Engineer: The site on this Rieske-like [2Fe-2S] domain-containing protein from Trebouxiaceae poses a double problem: its strands have backbone groups that need hydrogen bonds, beside oily side chains that need shelter from water.

The target is: MLYKSGDSYFCSAPNSTAYQFPLSDARVHLRGGKPAIEVPFDGTVYDLQSGKVLEWCPKNNPLRFVLGSLKAKATQEDLQVFPAEVEDGAILVKFG

The starting 74-residue minibinder is: GPKSFTARVIITKDADGNTVATAELKDDDGTTYPIKGKVIPDPDPDVLKILFSKDGTFDDKDPSAFSIKDFKNQ

Co-folded model of the target and the binder:
Amino acid sequence: MLYKSGDSYFCSAPNSTAYQFPLSDARVHLRGGKPAIEVPFDGTVYDLQSGKVLEWCPKNNPLRFVLGSLKAKATQEDLQVFPAEVEDGAILVKFG
Amino acid sequence: GPKSFTARVIITKDADGNTVATAELKDDDGTTYPIKGKVIPDPDPDVLKILFSKDGTFDDKDPSAFSIKDFKNQ
Repeated sequence: MLYKSGDSYFCSAPNSTAYQFPLSDARVHLRGGKPAIEVPFDGTVYDLQSGKVLEWCPKNNPLRFVLGSLKAKATQEDLQVFPAEVEDGAILVKFG
Repeated sequence: GPKSFTARVIITKDADGNTVATAELKDDDGTTYPIKGKVIPDPDPDVLKILFSKDGTFDDKDPSAFSIKDFKNQ
């Protein structure tokens, strides 16, 4: 998945790490001026620059109480991200 | 593990004004492969999302064709 937010580009794996939710349906928003992505299904939030988990399956509604409880003992897994930069009118993304 | 790959992504408009994303994937051997992007709508008009995948047929005996299939799942 390639994302544009403001003048910057970001690239990640296409699915979330807790429940493998498609990030094509996820919401990108600014958190402290930095782009973050929120998974609508379980409410997990990642920093799009680093892939680090900012919120892991929060229990902030009845469904998410169940989803978060099932993941409470799981090791939190960061989102895989890839370097992306603009060069000569194109976006270059490095994998591996 | 997979070798290093670089994608060069170009974002344009088609004749109807639709946003189109195309890319080339370059492997460690310097071989390039055309890949296609699908523009994913976002409720926020300032956000652009693009999913890259293989679109079309590739020779399964080509190691770079296999890597393109793996790239589809990213």

Analyst: All structures and binding effects here are computed, not measured. The starting binder pairs its first strand with target Ile91, Val93 and Phe95, and its fourth with target Leu2 and Lys4. Every replacement is made in the binder, on the running best.

Engineer: Is the design with Lys49Tyr and Leu51Arg likely to gain or lose affinity?

Analyst: Likely to lose it. Both original residues touch target Met1, and binder Lys49 hydrogen-bonds to the backbone of target Ser24 and Ala26. The variant cannot be placed reliably, so neither replacement can be singled out.

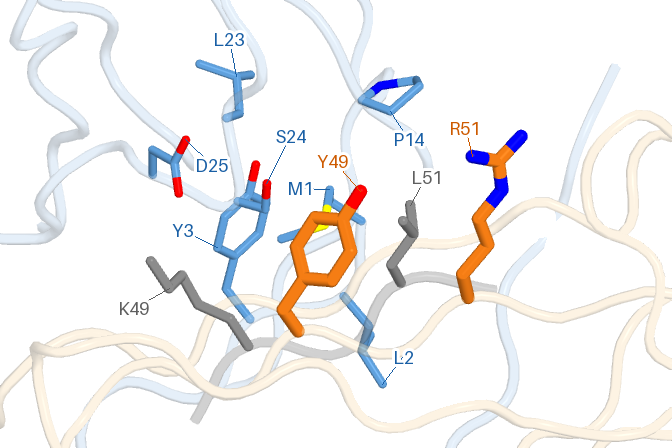
Lys49Tyr and Leu51Arg overlaid on the earlier pose near target Met1 and Ser24, with old side chains gray, new ones orange and target residues blue. Here and below, any dashes link polar atoms that lie close in one sampled model; a bond that most other predictions lack is treated as absent in the text.

Engineer: Is Ser4Val, Arg8Ala, Asp44Glu and Leu51Ala predicted to make a better binder?

Analyst: No, predicted worse, with no dependable pose. The alanines may give up useful surface: binder Arg8 covers target Ala90 and Leu92, and binder Leu51 covers target Met1.

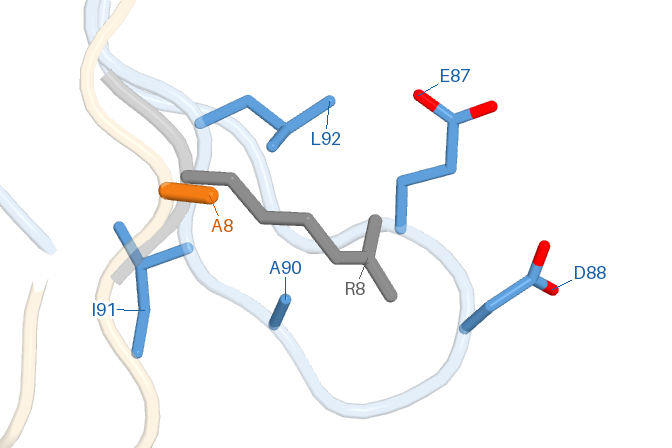
Arg8Ala near target Ala90 and Leu92.

Engineer: Does Val47Ile with Phe52Tyr give better affinity than the running best has?

Analyst: No, about equal predicted affinity. Isoleucine keeps target Val28 and adds target Ser5, while tyrosine still meets target Leu2. Both largely preserve the original chemistry.

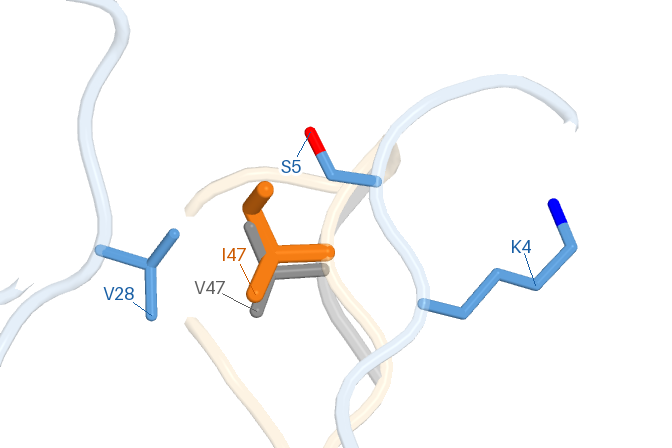
Val47Ile near target Ser5 and Val28.

Engineer: Assess Arg8Trp, Ile11Phe, Val47Arg and Leu51Met together.

Analyst: Likely a large loss of affinity. Bulkier groups replace those meeting target Leu92, Ile91 and Val28. Crowding is plausible, but the binder's placement is too uncertain to tell.

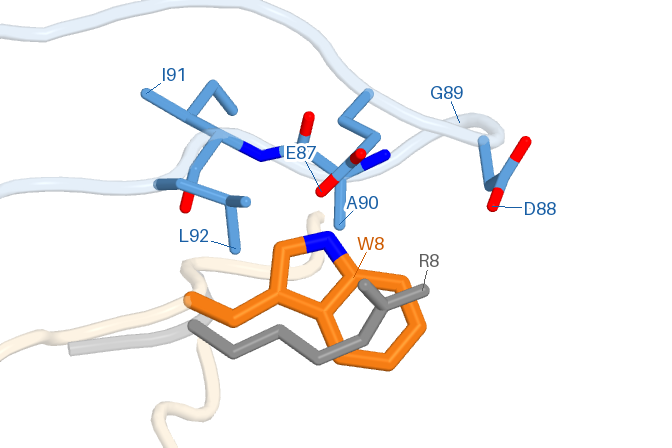
Arg8Trp overlaid on the earlier pose near target Ala90 and Leu92.

Engineer: Is the design with Ser4Asp, Arg8Lys, Val9Thr and Phe71Met the better binder?

Analyst: No, predicted worse, without a settled pose. Binder Val9 lies against target Leu2 and Ile91, where threonine's hydroxyl may be unwelcome, though its effect is not isolated.

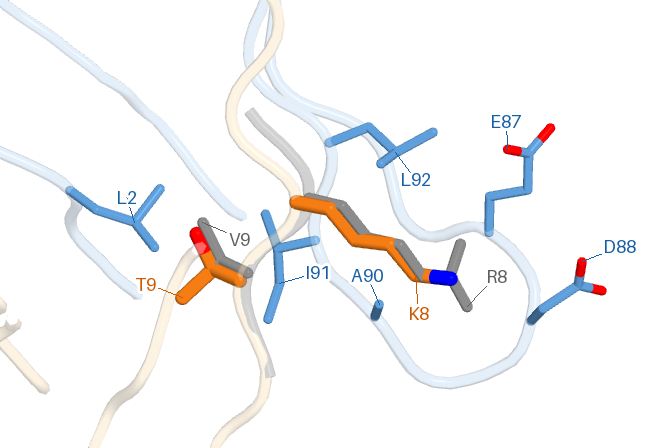
Arg8Lys and Val9Thr near target Leu2, Ile91 and Leu92.

Engineer: Does Ile50Val with Lys69Asp improve affinity?

Analyst: Yes, predicted affinity improves, and both carry forward. Binder Val50 keeps the backbone bond to target Leu2 but loses the packing there, binder Ile11 leaves target Ile91, and binder position 69 has no lasting contact either way. These contacts do not explain the gain.

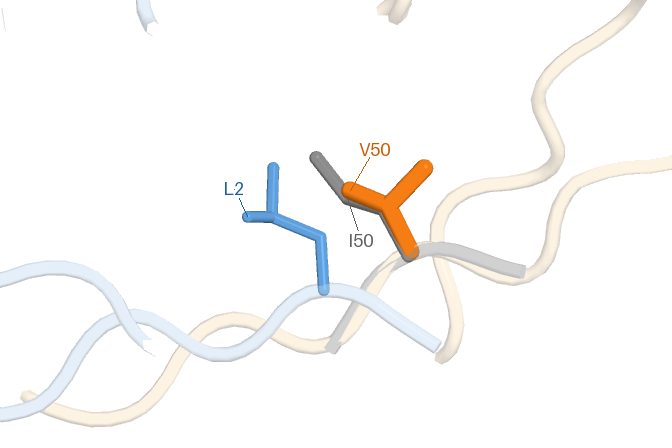
Ile50Val beside target Leu2.

Engineer: Are Ser4Asp, Phe52Pro, Pro63Arg and Ile68Ser likely to gain or lose affinity?

Analyst: Likely to lose a great deal. Binder Arg63 gains a salt bridge to target Asp25 and a hydrogen bond to target Ser24. However, binder position 52 releases target Leu2, and binder positions 25 and 68 release target Phe95. The lost hydrophobic burial probably outweighs the polar gains.

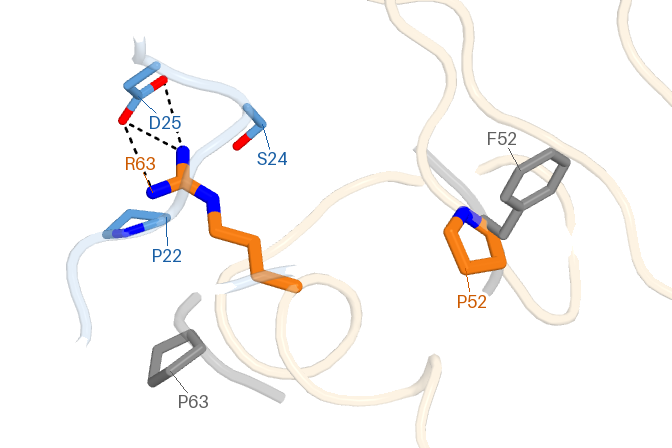
Pro63Arg and Phe52Pro with target Pro22, Ser24 and Asp25, the old binder overlaid on the new pose.

Engineer: Is Asp46Tyr predicted to bind better?

Analyst: No, predicted worse. The loop aspartate grazes target Lys4, Ser5 and Gly6; tyrosine grazes only the lysine. A small polar residue may suit this loop better.

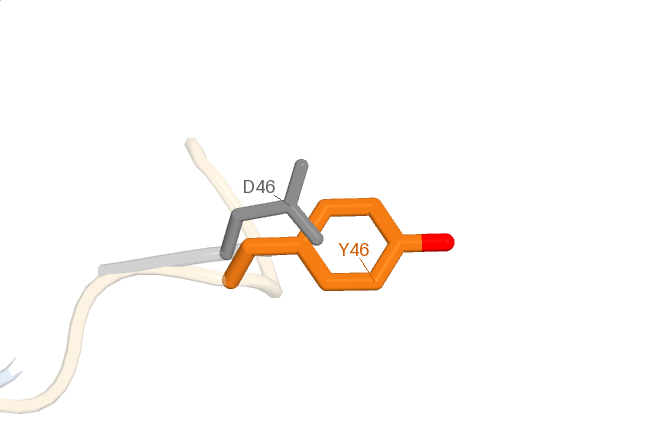
Asp46Tyr, with no target residue close enough to draw.

Engineer: Does Gly37Ala give better affinity than the running best has?

Analyst: Yes, better computed affinity, and it is kept. Neither residue holds a target contact, but binder Ile11 regains target Ile91 while binder Ile40 leaves target Ser24. Alanine, being less flexible, may steady the third strand.

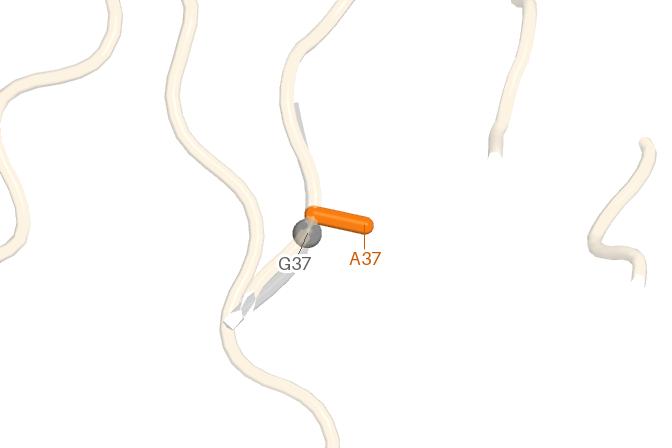
Gly37Ala, with no target residue within drawing range.

Engineer: Assess Val9Thr, Val47Asp, Phe58Trp and Asp60Leu.

Analyst: Likely a large loss, and no trustworthy pose emerges. Threonine again brings polarity to a position facing target Leu2, a suspect among several replacements.

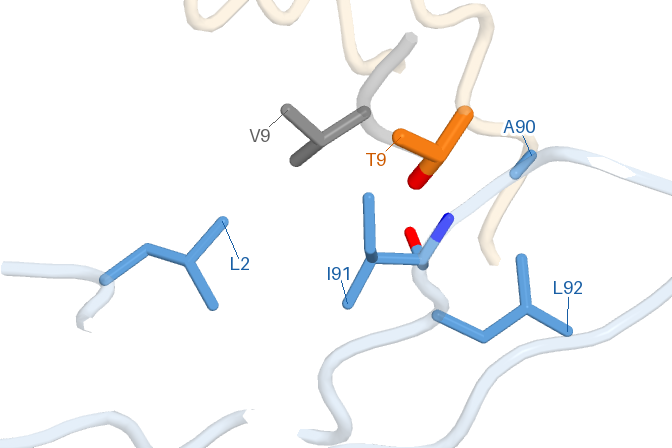
Val9Thr overlaid on the earlier pose near target Leu2 and Ile91.

Engineer: Is the design with Phe5Arg, Ala7Glu, Leu25Ser and Asp62His better?

Analyst: No, predicted far worse, with its placement unresolved. Binder Ala7 and Leu25 rest against target Phe95, whose ring probably makes a poor neighbour for glutamate and serine.

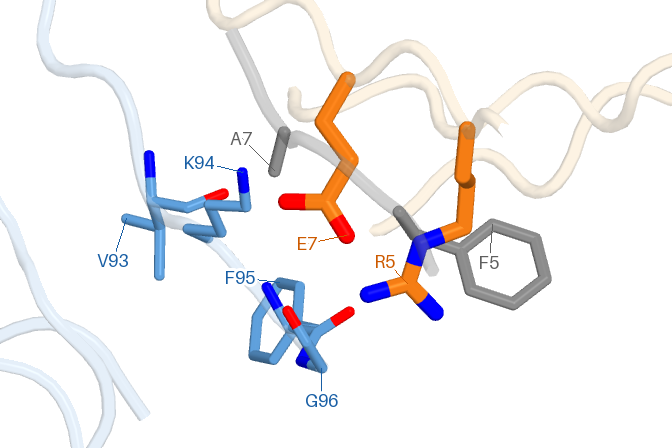
Ala7Glu and Phe5Arg overlaid on the earlier pose near target Val93 and Phe95.

Engineer: Does Thr6Trp with Ala7Leu improve affinity?

Analyst: No, poorer predicted affinity. Leucine retains the backbone bond to target Val93 and contact with target Phe95, tryptophan only skims the surface, and binder Ser4 loses target Gly96. The extra bulk may disturb the strand's fit.

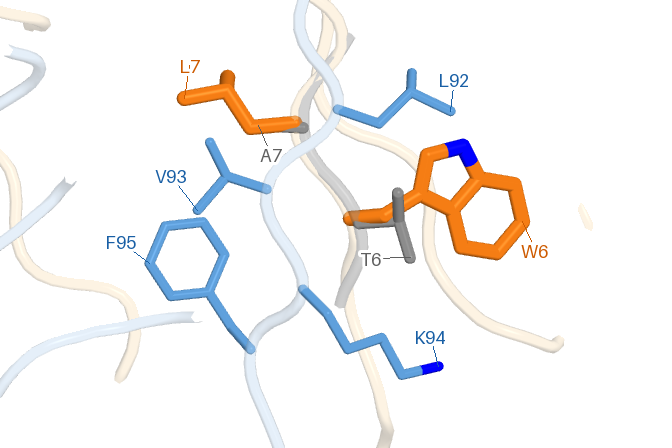
Ala7Leu and Thr6Trp near target Val93, Lys94 and Phe95.

Engineer: Is Val47Asp alone likely to gain or lose affinity?

Analyst: Likely neither, so it is not kept. Contact with target Val28 gives way to a hydrogen bond with the backbone of target Gly6. Binder Asp46 also bonds to target Lys4, and binder Ile40 regains target Ser24. The trade appears even.

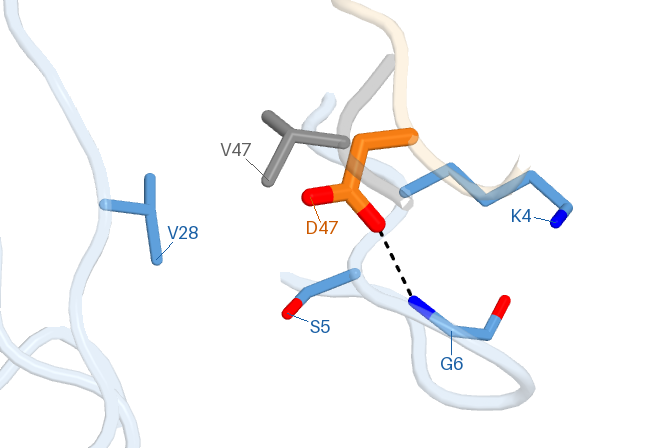
Val47Asp near target Gly6 and Val28.

Engineer: Is Leu51Glu the better binder?

Analyst: No, predicted comparable. Glutamate still lies against target Met1, perhaps using its methylene groups in place of leucine's hydrocarbon.

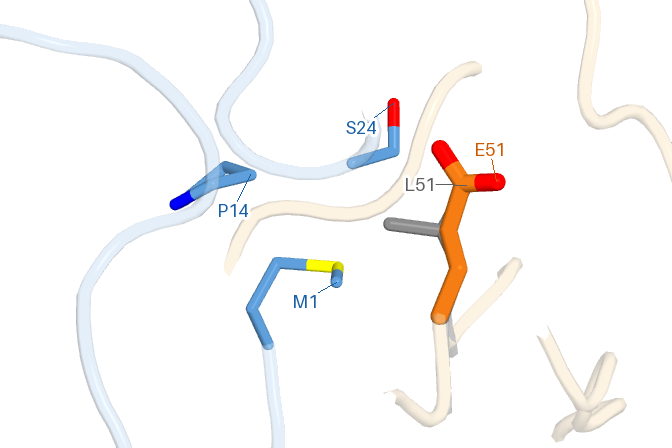
Leu51Glu beside target Met1.

Engineer: Do Val47Phe, Val50Leu, Asp60Gly and Lys61Asp beat the running best?

Analyst: No, expected affinity is about equal. Phenylalanine extends beyond target Val28 to target Ser5, His29 and Leu30, and leucine meets target Leu2, while binder positions 60 and 61 lose faint contacts. Broader contact brings no evident net benefit.

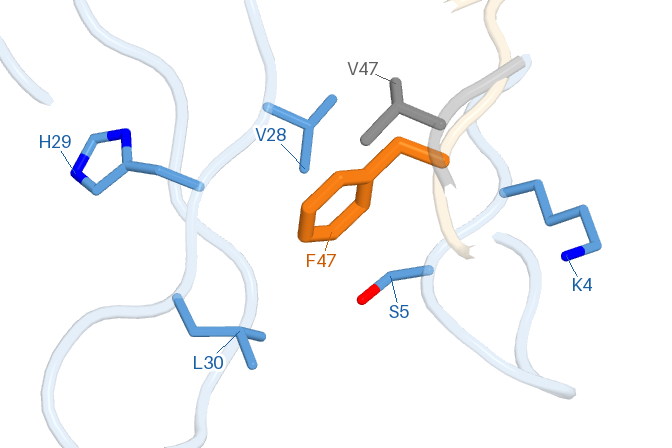
Val47Phe near target Ser5, Val28, His29 and Leu30.

Engineer: Assess Val47Asp, Leu51Glu, Thr57Asn and Phe71Tyr together.

Analyst: Likely to gain affinity; all four carry forward. Binder Asp47 and Asp46 gain hydrogen bonds to target Gly6 and Lys4, and binder Ile40 joins Glu51 against target Met1, although binder Leu25 leaves target Phe95. The acidic replacements are each neutral alone and the others make no lasting contact, so the gain belongs to the combination.

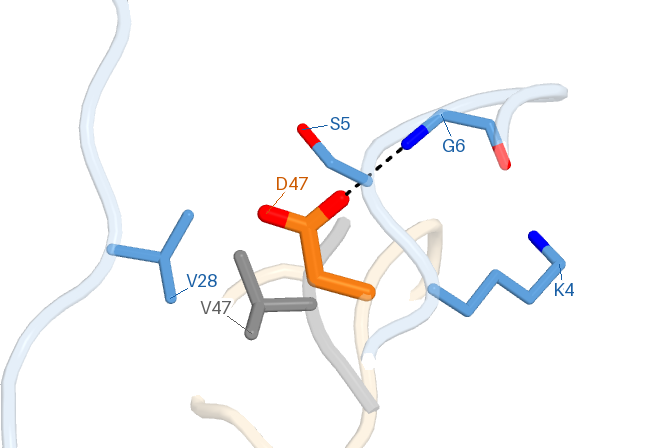
Val47Asp near target Lys4, Gly6 and Val28.

Engineer: Is Phe5Leu with Arg8Tyr predicted to bind better?

Analyst: No, predicted worse. Leucine keeps the backbone bond to target Phe95, but tyrosine meets target Leu92 without reaching target Ala90, and binder Asp46 loses its backbone bond to target Gly6. Arginine's flexible chain may fit better than a ring.

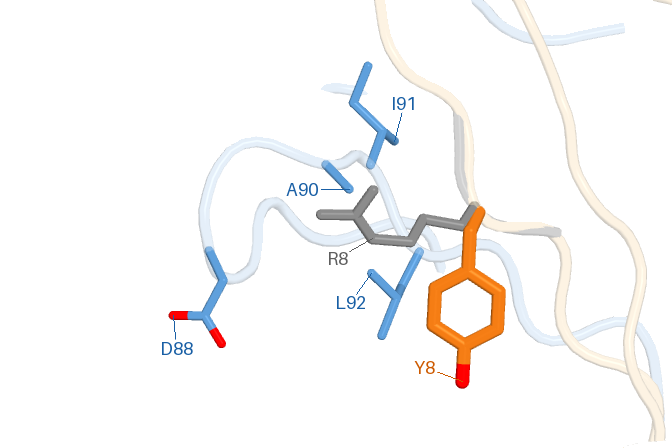
Arg8Tyr near target Ala90 and Leu92.

Engineer: Do Ser4Tyr, Asp46Asn, Lys49Ser and Pro63Val improve affinity?

Analyst: No, about equal modelled affinity. Asparagine preserves the loop's backbone bonds, while serine gives up lysine's packing and its bonds to target Ser24 and Ala26. New contacts may compensate: binder Tyr4 reaches target Lys94, and binder Lys61 bonds to target Ser24.

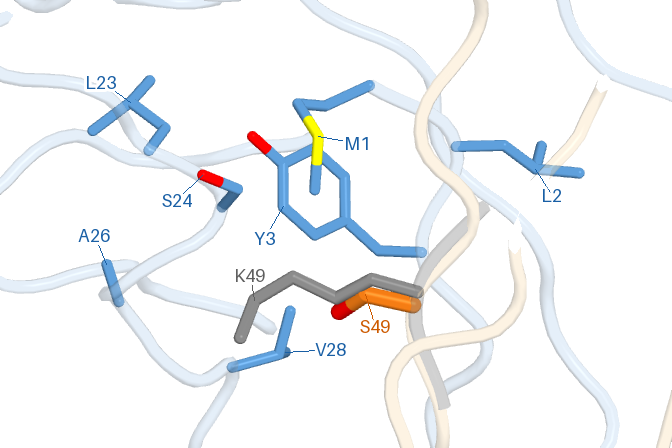
Lys49Ser near target Met1, Tyr3, Ser24 and Ala26.

Engineer: Which design is best overall?

Analyst: The one carrying Gly37Ala, Val47Asp, Ile50Val, Leu51Glu, Thr57Asn, Lys69Asp and Phe71Tyr. It is predicted to bind far better than the start, with a confidently modelled interface.

Its sequence is: GPKSFTARVIITKDADGNTVATAELKDDDGTTYPIKAKVIPDPDPDDLKVEFSKDGNFDDKDPSAFSIDDYKNQ

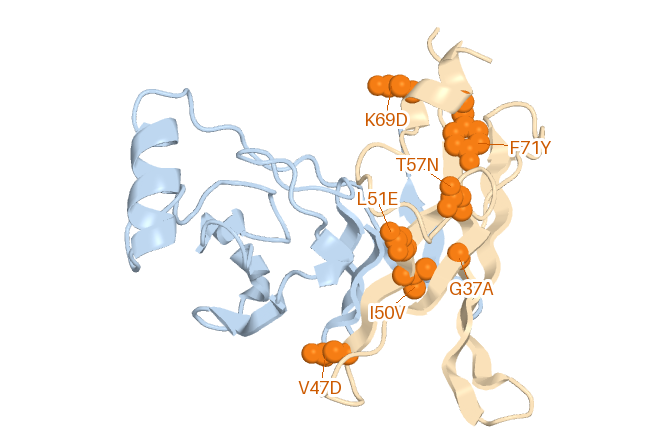
The final complex, with the target pale blue, the binder pale orange and side chains that differ from the start as orange spheres.

Engineer: What does this target want from a binder?

Analyst: The predictions favor backbone pairing along two strands: binder positions 5, 7 and 9 with target Phe95, Val93 and Ile91, and binder positions 46, 48 and 50 with target Gly6, Lys4 and Leu2. Nonpolar side chains surround these bonds. Binder Val9, Val50 and Phe52 cover target Leu2, binder Ile11 meets target Ile91, and binder Ala7, Phe66 and Ile68 cover target Phe95.

On the binder, they also favor a small residue at 7, arginine at 8, alanine over glycine at 37 and a small polar residue at 46. Position 47 accepts varied chemistry, and 51 takes leucine or glutamate. They argue against tyrosine at 46 and, less certainly because the replacements come in groups, against polarity at 7 or 9, aromatic rings at 8, and stripping the hydrophobic cover from target Leu2 and Phe95.